Side-chain swaps in a minibinder against a putative pre-16S rRNA nuclease

The target is a putative bacterial pre-16S rRNA nuclease.

Target sequence: MLRFEALCVPRAMVVAAIDLGTRRIGLAVSDSEGRVVSPLAVVERRSLSADIEAVHRMLSARQVDRVIVGLPLNMDGGEGRMAILARNFANRLAEHTGIAVELQDERLSSFEARERVAELGGRRRGRKKRPLDALAAAVILETWFEKKRRALPRS

Starting binder sequence: SVARDEEELRGLKELNRRMRRIARDNLRRAERARDPVAPELREMYEQVKRDFREDERDLEERIERKRRQ

This is the structural model for those sequences.
């Protein structure tokens, strides 16, 4: 039985995650060892092409090797409009950047609830929660790392 | 509907718990590594905790208002 020594792989990998919202895009990024996840940015959406270019610039500045895009599923596990938009964004990002892009299933109700509350307009502070959007991306990224760590052979 | 709003509240509370756990664990890792981002992360995480409590309260109030209608 072969036993892997830690770090026999020749290079570390920097991973980013993206939370695609209707108005904003949250980004988070890991260090090269996957130990610390940092919320990176919130991008206000303009157009698909402009959004892709802005995200590409941020990914390049951190030398990102892989991107995880949250795929927002309905509570019954089906895909709605936001899932279609997320798939399209991920495909366009991969085409534009050449970076490996992976989708990760997420339940939509949590993020949708947050968006709906912000849109009611009854709360002054809801319009100022940009750090929260980047933290949602950090949740996506940490979830991805947890799954990878769980899948590794070890004792 | 009230049922849909209640499901959304449950989802928001779950997201809040996940984000708080992830924030705590991530901050601990950053501090242990003496990462210079740690003070900024701590400040941001405290703000996020307050925002989640307010969001949950606002959604609960919306549900209660609908139930009385």
């Amino acid at each position: 039985m072969l036993r892997f020594e830690a770090l026999c792989v020749p290079r570390a990998m920097v991973v980013a995650a993206i939370d695609l919202g209707t108005r904003r895009i949250g980004l988070a990024v890991s260090d090269s060892e996957g130990r610390v996840v940092s919320p990176l940015a919130v991008v206000e959406r303009r157009s698909l092409s402009a959004d892709i270019e802005a995200v590409h610039r941020m990914l390049s500045a951190r030398q990102v090797d892989r991107v995880i895009v949250g795929l927002p599923l309905n509570m019954d596990g089906g895909e709605g409009r936001m899932a279609i938009l997320a798939r399209n964004f991920a495909n366009r990002l991969a085409e534009h950047t050449g970076i490996a892009v992976e989708l990760q299933d997420e339940r939509l109700s949590s993020f949708e609830a947050r968006e709906r509350v912000a849109e009611l307009g009854g709360r002054r502070r809801g319009r100022k929660k940009r750090p929260l959007d980047a933290l949602a991306a950090a949740v996506i990224l940490e979830t991805w790392f947890e799954k990878k760590r769980r899948a590794l052979p070890r004792s | 509907s009230v049922a849909r709003d209640e499901e959304e509240l449950r989802g928001l509370k779950e997201l809040n718990r996940r984000m708080r756990r992830i924030a705590r664990d991530n901050l601990r890792r950053a501090e242990r590594a003496r990462d210079p981002v740690a003070p900024e992360l701590r400040e941001m995480y405290e703000q996020v905790k307050r925002d989640f409590r307010e969001d949950e309260r606002d959604l609960e109030e919306r549900i209660e208002r609908k139930r009385r209608q």

Every structure and binding outcome described here comes from computation rather than experiment.

1. The R62Y candidate shows improved predicted binding over the starting design. Arg62, on the binder's second helix, rests against target Leu120 but brings its positive charge close to target Arg116. Tyrosine keeps the leucine contact with an uncharged ring, so relief of repulsion is a plausible reason for the gain. Elsewhere, binder Asn16 gains a hydrogen bond to target Arg114, while binder Leu15, Tyr45 and Asp51 lose some packing. This candidate becomes the current lead.

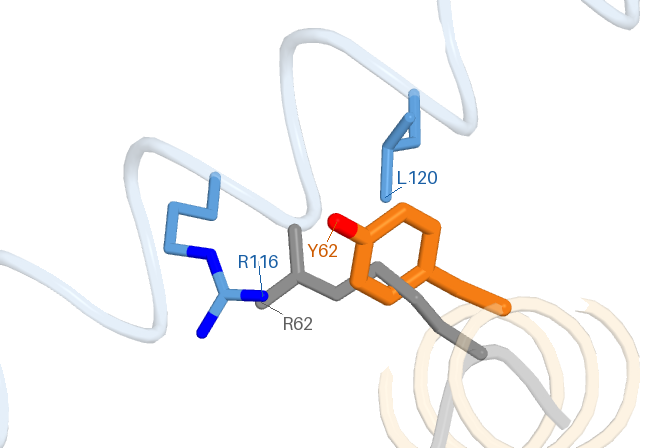
R62Y beside target Arg116 and Leu120, with the old side chain in gray, the new one in orange and target residues in blue. Dashes in these pictures mark polar contacts in a single prediction; the text counts only contacts that most of the models share.

2. The candidate combining E14R and R29E is predicted to engage the target more strongly than the current lead does. Both swaps lie on the binder's first helix. Glu14 has no stable partner, and its replacement only grazes target Ser109. Binder Arg29 hydrogen bonds to the backbone of target Arg35 and pairs with target Glu142, but also sits near the like charge of target Arg149; Glu29 makes no lasting contact. The binder shifts, and its Arg18 gains contacts with target Val139 and Glu142. The benefit may come from this repositioning, though neither swap can be credited alone. Both are carried forward.

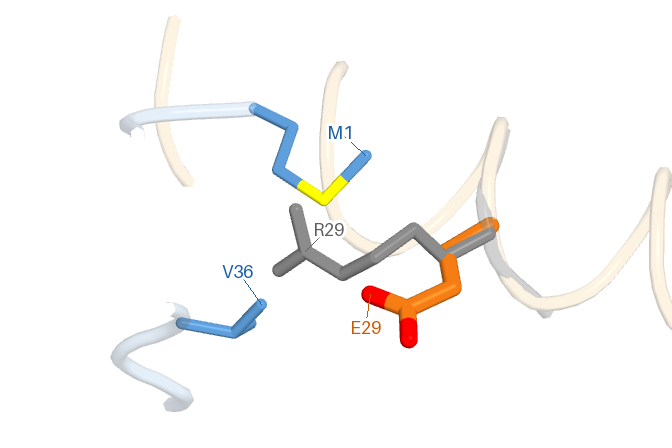
R29E, with the old binder laid onto the new pose and target Met1 and Val36 drawn.

3. If R18E is made, the binder is expected to bind far worse. From the first helix, Arg18 lies against target Val139, forms salt bridges with target Glu142 and Glu146, and hydrogen bonds to target Thr143. With glutamate there, no reliable bound arrangement emerges. The likely cause is that a negative charge now faces an acidic stretch of target helix, turning attraction into repulsion. The current lead stands.

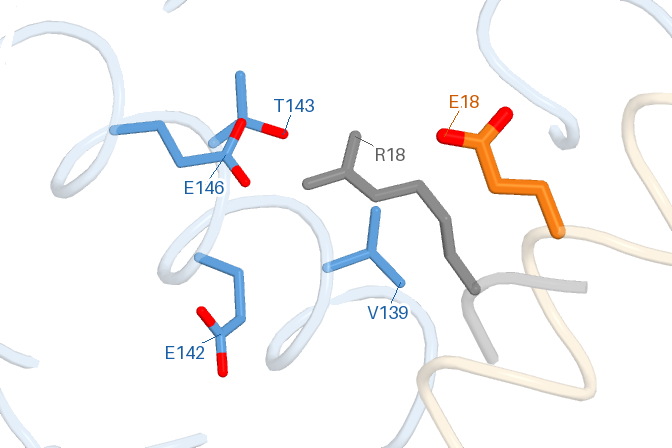
R18E with target Val139, Glu142, Thr143 and Glu146.

4. Against the current lead, A23M loses heavily on predicted binding. Ala23, on the binder's first helix, sets its methyl group against target Leu135, whereas the methionine candidate cannot be placed on the target with confidence. The longer side chain may not fit where the proteins approach closely, although there are no dependable new contacts to confirm this. Alanine stays.

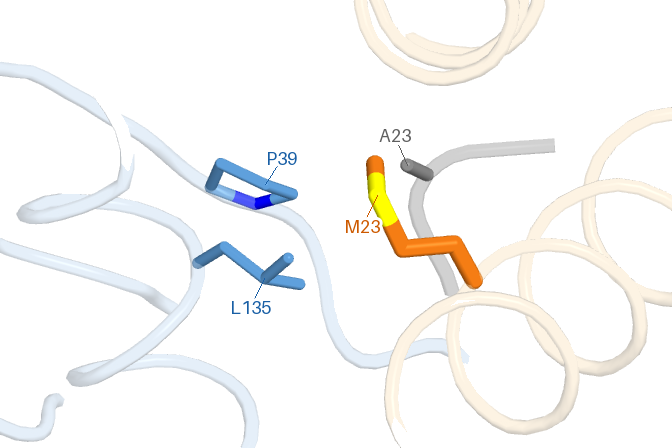
A23M with target Pro39 and Leu135.

5. F52N is computed to give what is probably a far better binder. Phe52, on the second helix, leans on target Leu132, which the smaller, polar asparagine scarcely reaches. Binder Met44, Val48 and Asp51 gain packing with target Pro39, Pro131 and Leu132, respectively, while binder Asp5 and Leu15 lose contacts with target Arg116 and Ser110. The contacts of Asn52 itself do not explain the result; removing the bulky ring may let its neighbours settle closer. F52N joins the current lead.

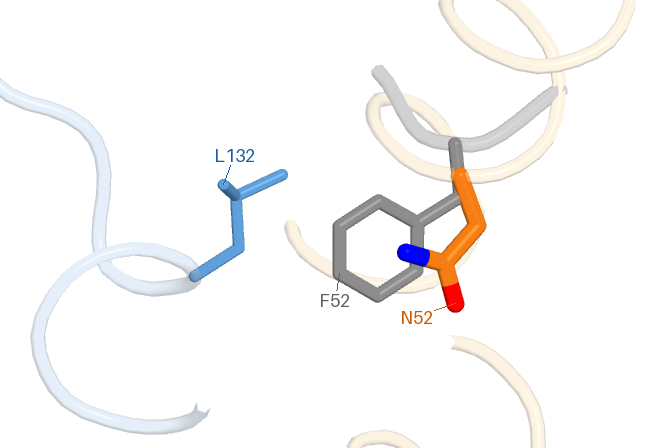
F52N with target Leu132.

6. The candidate carrying E8M and N26Q shows reduced predicted binding. On the binder's first helix, Glu8 forms a salt bridge with target Arg116 while lying near the like charge of target Glu112. Methionine trades both for packing against target Glu112 and Ala113. Binder Asn26 hydrogen bonds to the target's Val37 backbone and to Ser38, whereas the longer glutamine simply rests on target Pro39. The lost polar interactions could account for the decline, but the effects of the swaps cannot be separated. Neither is kept.

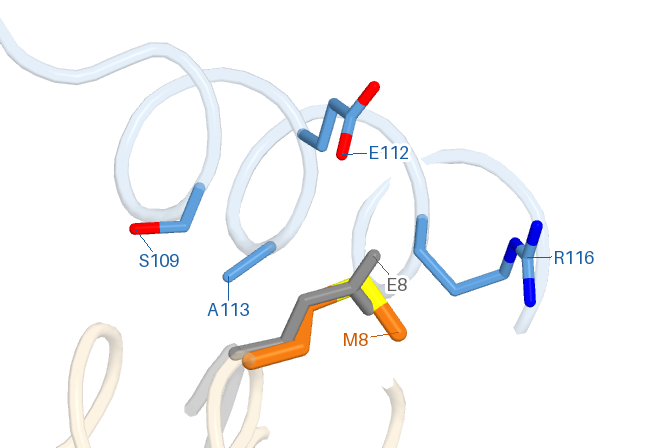
E8M with target Ser109, Glu112, Ala113 and Arg116.

7. With R21K and D51M, the binder is modelled as engaging the target about as strongly as the current lead does. Lysine at first-helix position 21 preserves the arginine's salt bridge to target Glu142. On the second helix, Met51 gives up the aspartate's salt bridge to target Arg130, but still touches target Arg130 and Leu132 and adds Pro131. Extra nonpolar contact may offset the lost charge pair. The current lead is unchanged.

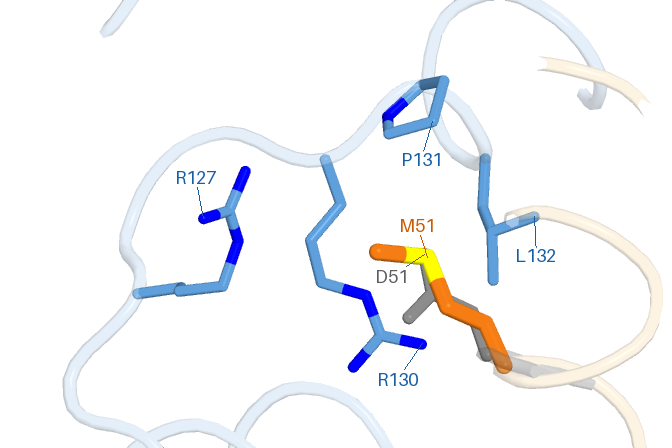
D51M with target Arg127, Arg130, Pro131 and Leu132.

8. If N26I is made, predicted binding is worse. Isoleucine lies against Ser38 and Pro39 of the target's strand, but its hydrocarbon side chain cannot reproduce the asparagine's hydrogen bonds to target Val37 and Ser38. Binder Met44 and Leu59 also lose contact with target Pro39 and Arg116, respectively. Glutamine forfeits the same hydrogen bonds in candidate 6, which suggests that this site needs both a polar group and a suitable reach. Asn26 is retained.

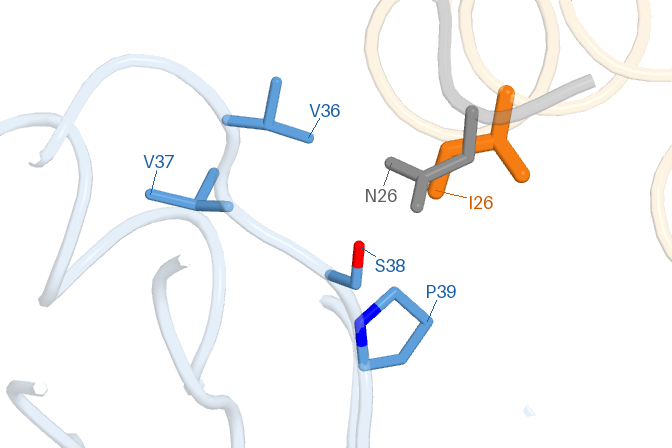
N26I with target Val36, Val37, Ser38 and Pro39.

9. Against the current lead, D51L likely ties on predicted binding. Leucine loses the aspartate's salt bridge to target Arg130, keeps the contact with target Leu132, and lies along target Lys128 and Lys129, whose long side chains offer some nonpolar surface. Binder Asp58 also loses its salt bridge to target Arg124. Together with candidate 7, this suggests that charge at position 51 is dispensable when packing remains. The swap is not adopted.

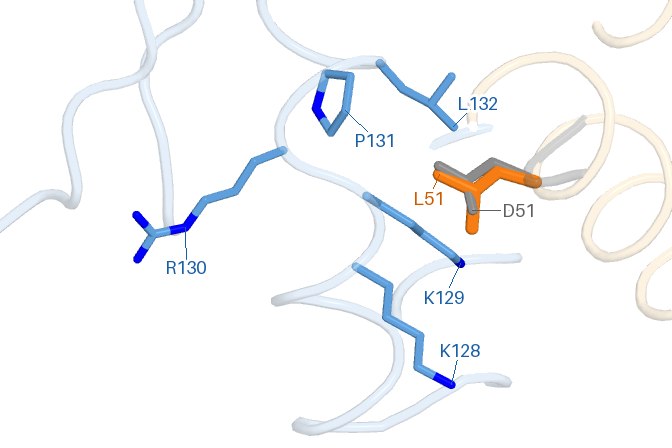
D51L with target Lys128, Lys129, Arg130, Pro131 and Leu132.

10. D55F is predicted to make a far worse binder. Asp55, on the second helix, touches target Val117 and forms salt bridges with target Arg125 and Arg130. Phenylalanine instead meets target Arg114, and the binder shifts, rearranging contacts along its first helix. A bulky neutral ring seems a poor substitute for a carboxylate in this basic patch, and new contacts such as binder Leu12 with target Arg114 do not appear to compensate. Asp55 stays.

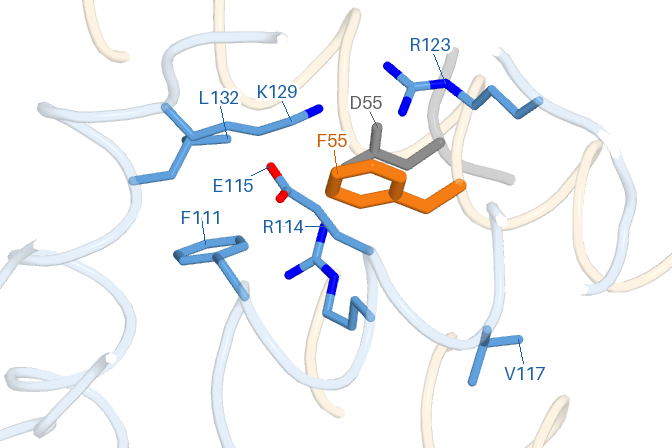
D55F with target Phe111, Arg114, Glu115, Val117, Arg123, Lys129 and Leu132.

11. The G11T candidate shows essentially unchanged predicted binding. Gly11, on the binder's first helix, only brushes target Ser110, while threonine sits against both target Ser109 and Ser110. There appears to be room for a small side chain, but covering these small polar residues may be worth little. The current lead keeps glycine.

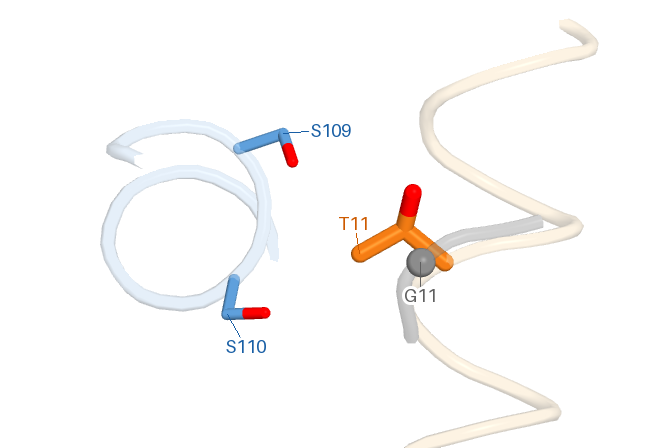
G11T with target Ser109 and Ser110.

12. The E7Q candidate is expected to engage the target about as strongly as the current lead does. Glu7, early in the binder's first helix, pairs with target Arg107, whereas neutral glutamine makes only glancing contact with target Met75. The salt bridge seems to contribute little, as is common where water competes for charged groups. The swap is set aside.

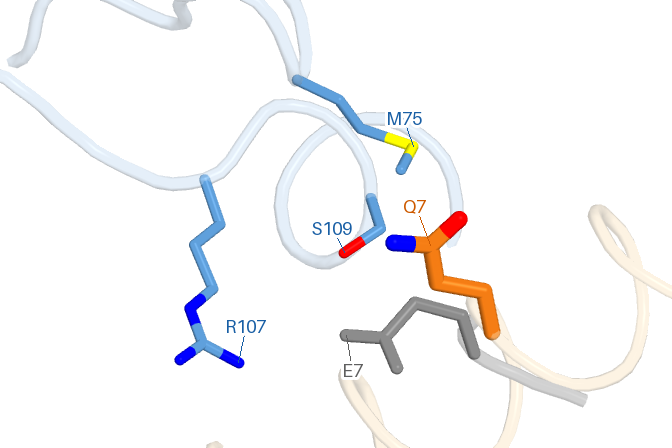
E7Q with target Met75, Arg107 and Ser109.

13. If Q47Y is made, the binder is predicted to bind worse. Gln47, on the second helix, rests against target Pro131. Tyrosine instead hydrogen bonds to the target's Arg127 and Arg130 backbone, and lies against its Arg130 and Leu132. Binder Asp51 and Asp55 gain salt bridges to target Lys129, but binder Met44 and Val48 both lose Pro131. The packing around this proline may matter more than the added polar contacts. Gln47 is retained.

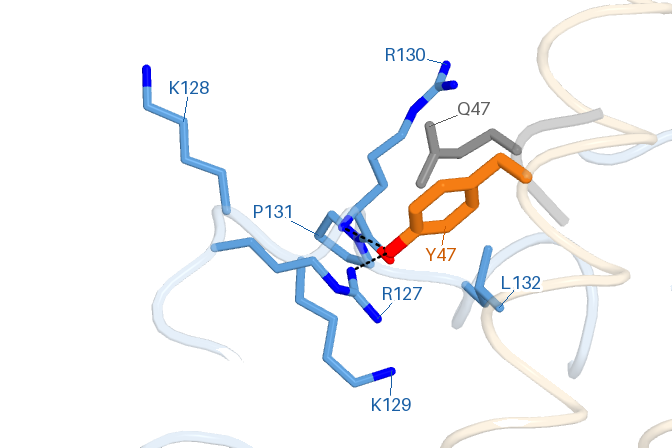
Q47Y with the target segment from Arg127 to Leu132.

14. Against the current lead, R18H with D55M is predicted to lose on binding by a wide margin. Binder His18 still touches target Val139 and hydrogen bonds to target Glu142, but lacks the arginine's salt bridges and its bond to target Thr143. Binder Met55 contacts target Arg114 and Val117, without the aspartate's pairing to target Arg125 and Arg130. Charge complementarity thus diminishes on both binder helices, which probably explains the loss, although the share of each swap is unknown. Neither is carried forward.

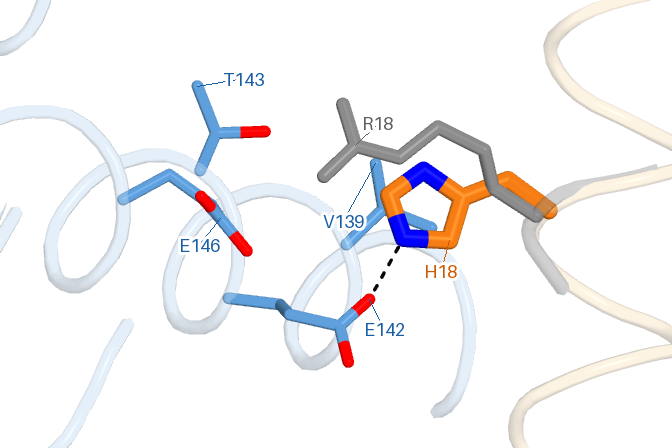
R18H with target Val139, Glu142, Thr143 and Glu146.

15. The E8Q candidate shows about the same computed binding as the current lead. Binder Glu8 is attracted to target Arg116 but lies near negatively charged target Glu112, while the neutral amide of glutamine hydrogen bonds to both. Losing a salt bridge and relieving a repulsion may roughly cancel. The current lead remains as it is.

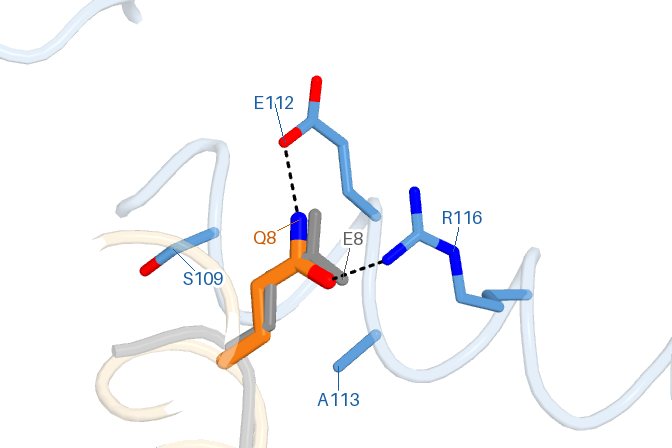
E8Q with target Ser109, Glu112, Ala113 and Arg116.

16. R18K together with D51P is modelled as giving a far worse binder. Binder Lys18 keeps the arginine's interactions with target Val139, Thr143 and Glu146, but misses Glu142. Binder Pro51 loses the aspartate's hold on target Arg130 and Leu132, and binder Met19 and Val48 also lose nonpolar contacts. Since leucine and methionine are tolerated at position 51, proline's tendency to disrupt a helix is a plausible cause, but a cost from lysine cannot be excluded. Both swaps are dropped.

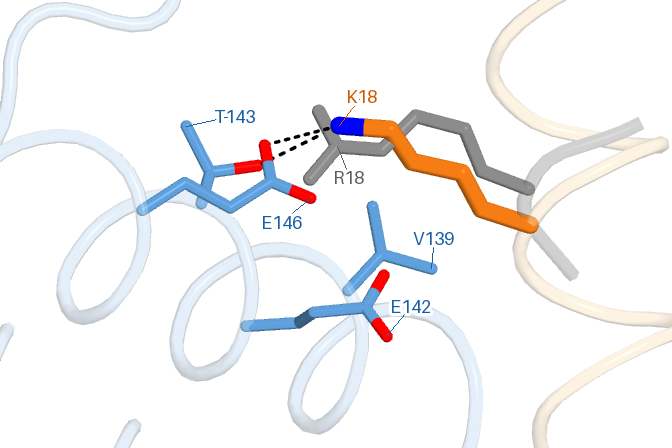
R18K with target Val139, Glu142, Thr143 and Glu146.

The best design overall is candidate 5, which carries R62Y, E14R, R29E and F52N. Its interface is modelled with confidence, and its predicted binding is far better than that of the starting design.

Final binder sequence: SVARDEEELRGLKRLNRRMRRIARDNLREAERARDPVAPELREMYEQVKRDNREDERDLEEYIERKRRQ

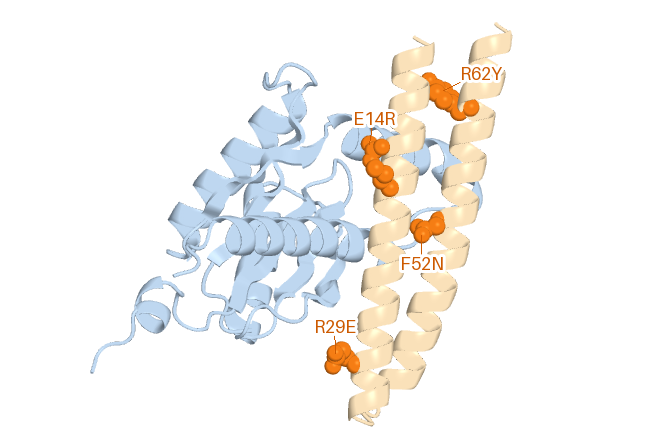
The final complex, with the target in pale blue, the binder in pale orange and the side chains that differ from the start as orange spheres.

The predictions favor a binder with a nonpolar centre flanked by complementary charges. In the final model, binder Leu15, Met19, Ile22, Ala23, Met44 and Val48 cover the target surface around Pro131, Leu132, Leu135 and Val139, although of these only position 23 is varied here. On one side, the predictions favor arginine at binder position 18, facing target Glu142 and Glu146. On the other, they favor aspartate at binder position 55, facing target Arg125 and Arg130.

Elsewhere on the binder, they prefer a small alanine at 23, asparagine at 26 to hydrogen bond with the target's strand, asparagine over phenylalanine at 52, and tyrosine over arginine at 62, beside target Arg116. Binder Arg14 and Glu29 are supported only as a pair. Positions 7, 8, 11, 21 and 51 accept some swaps with little predicted effect. The changes to avoid are a reversed charge at 18, an aromatic ring at 55, added bulk at 23 or 47, loss of the hydrogen bonds at 26 and, probably, proline within the second helix.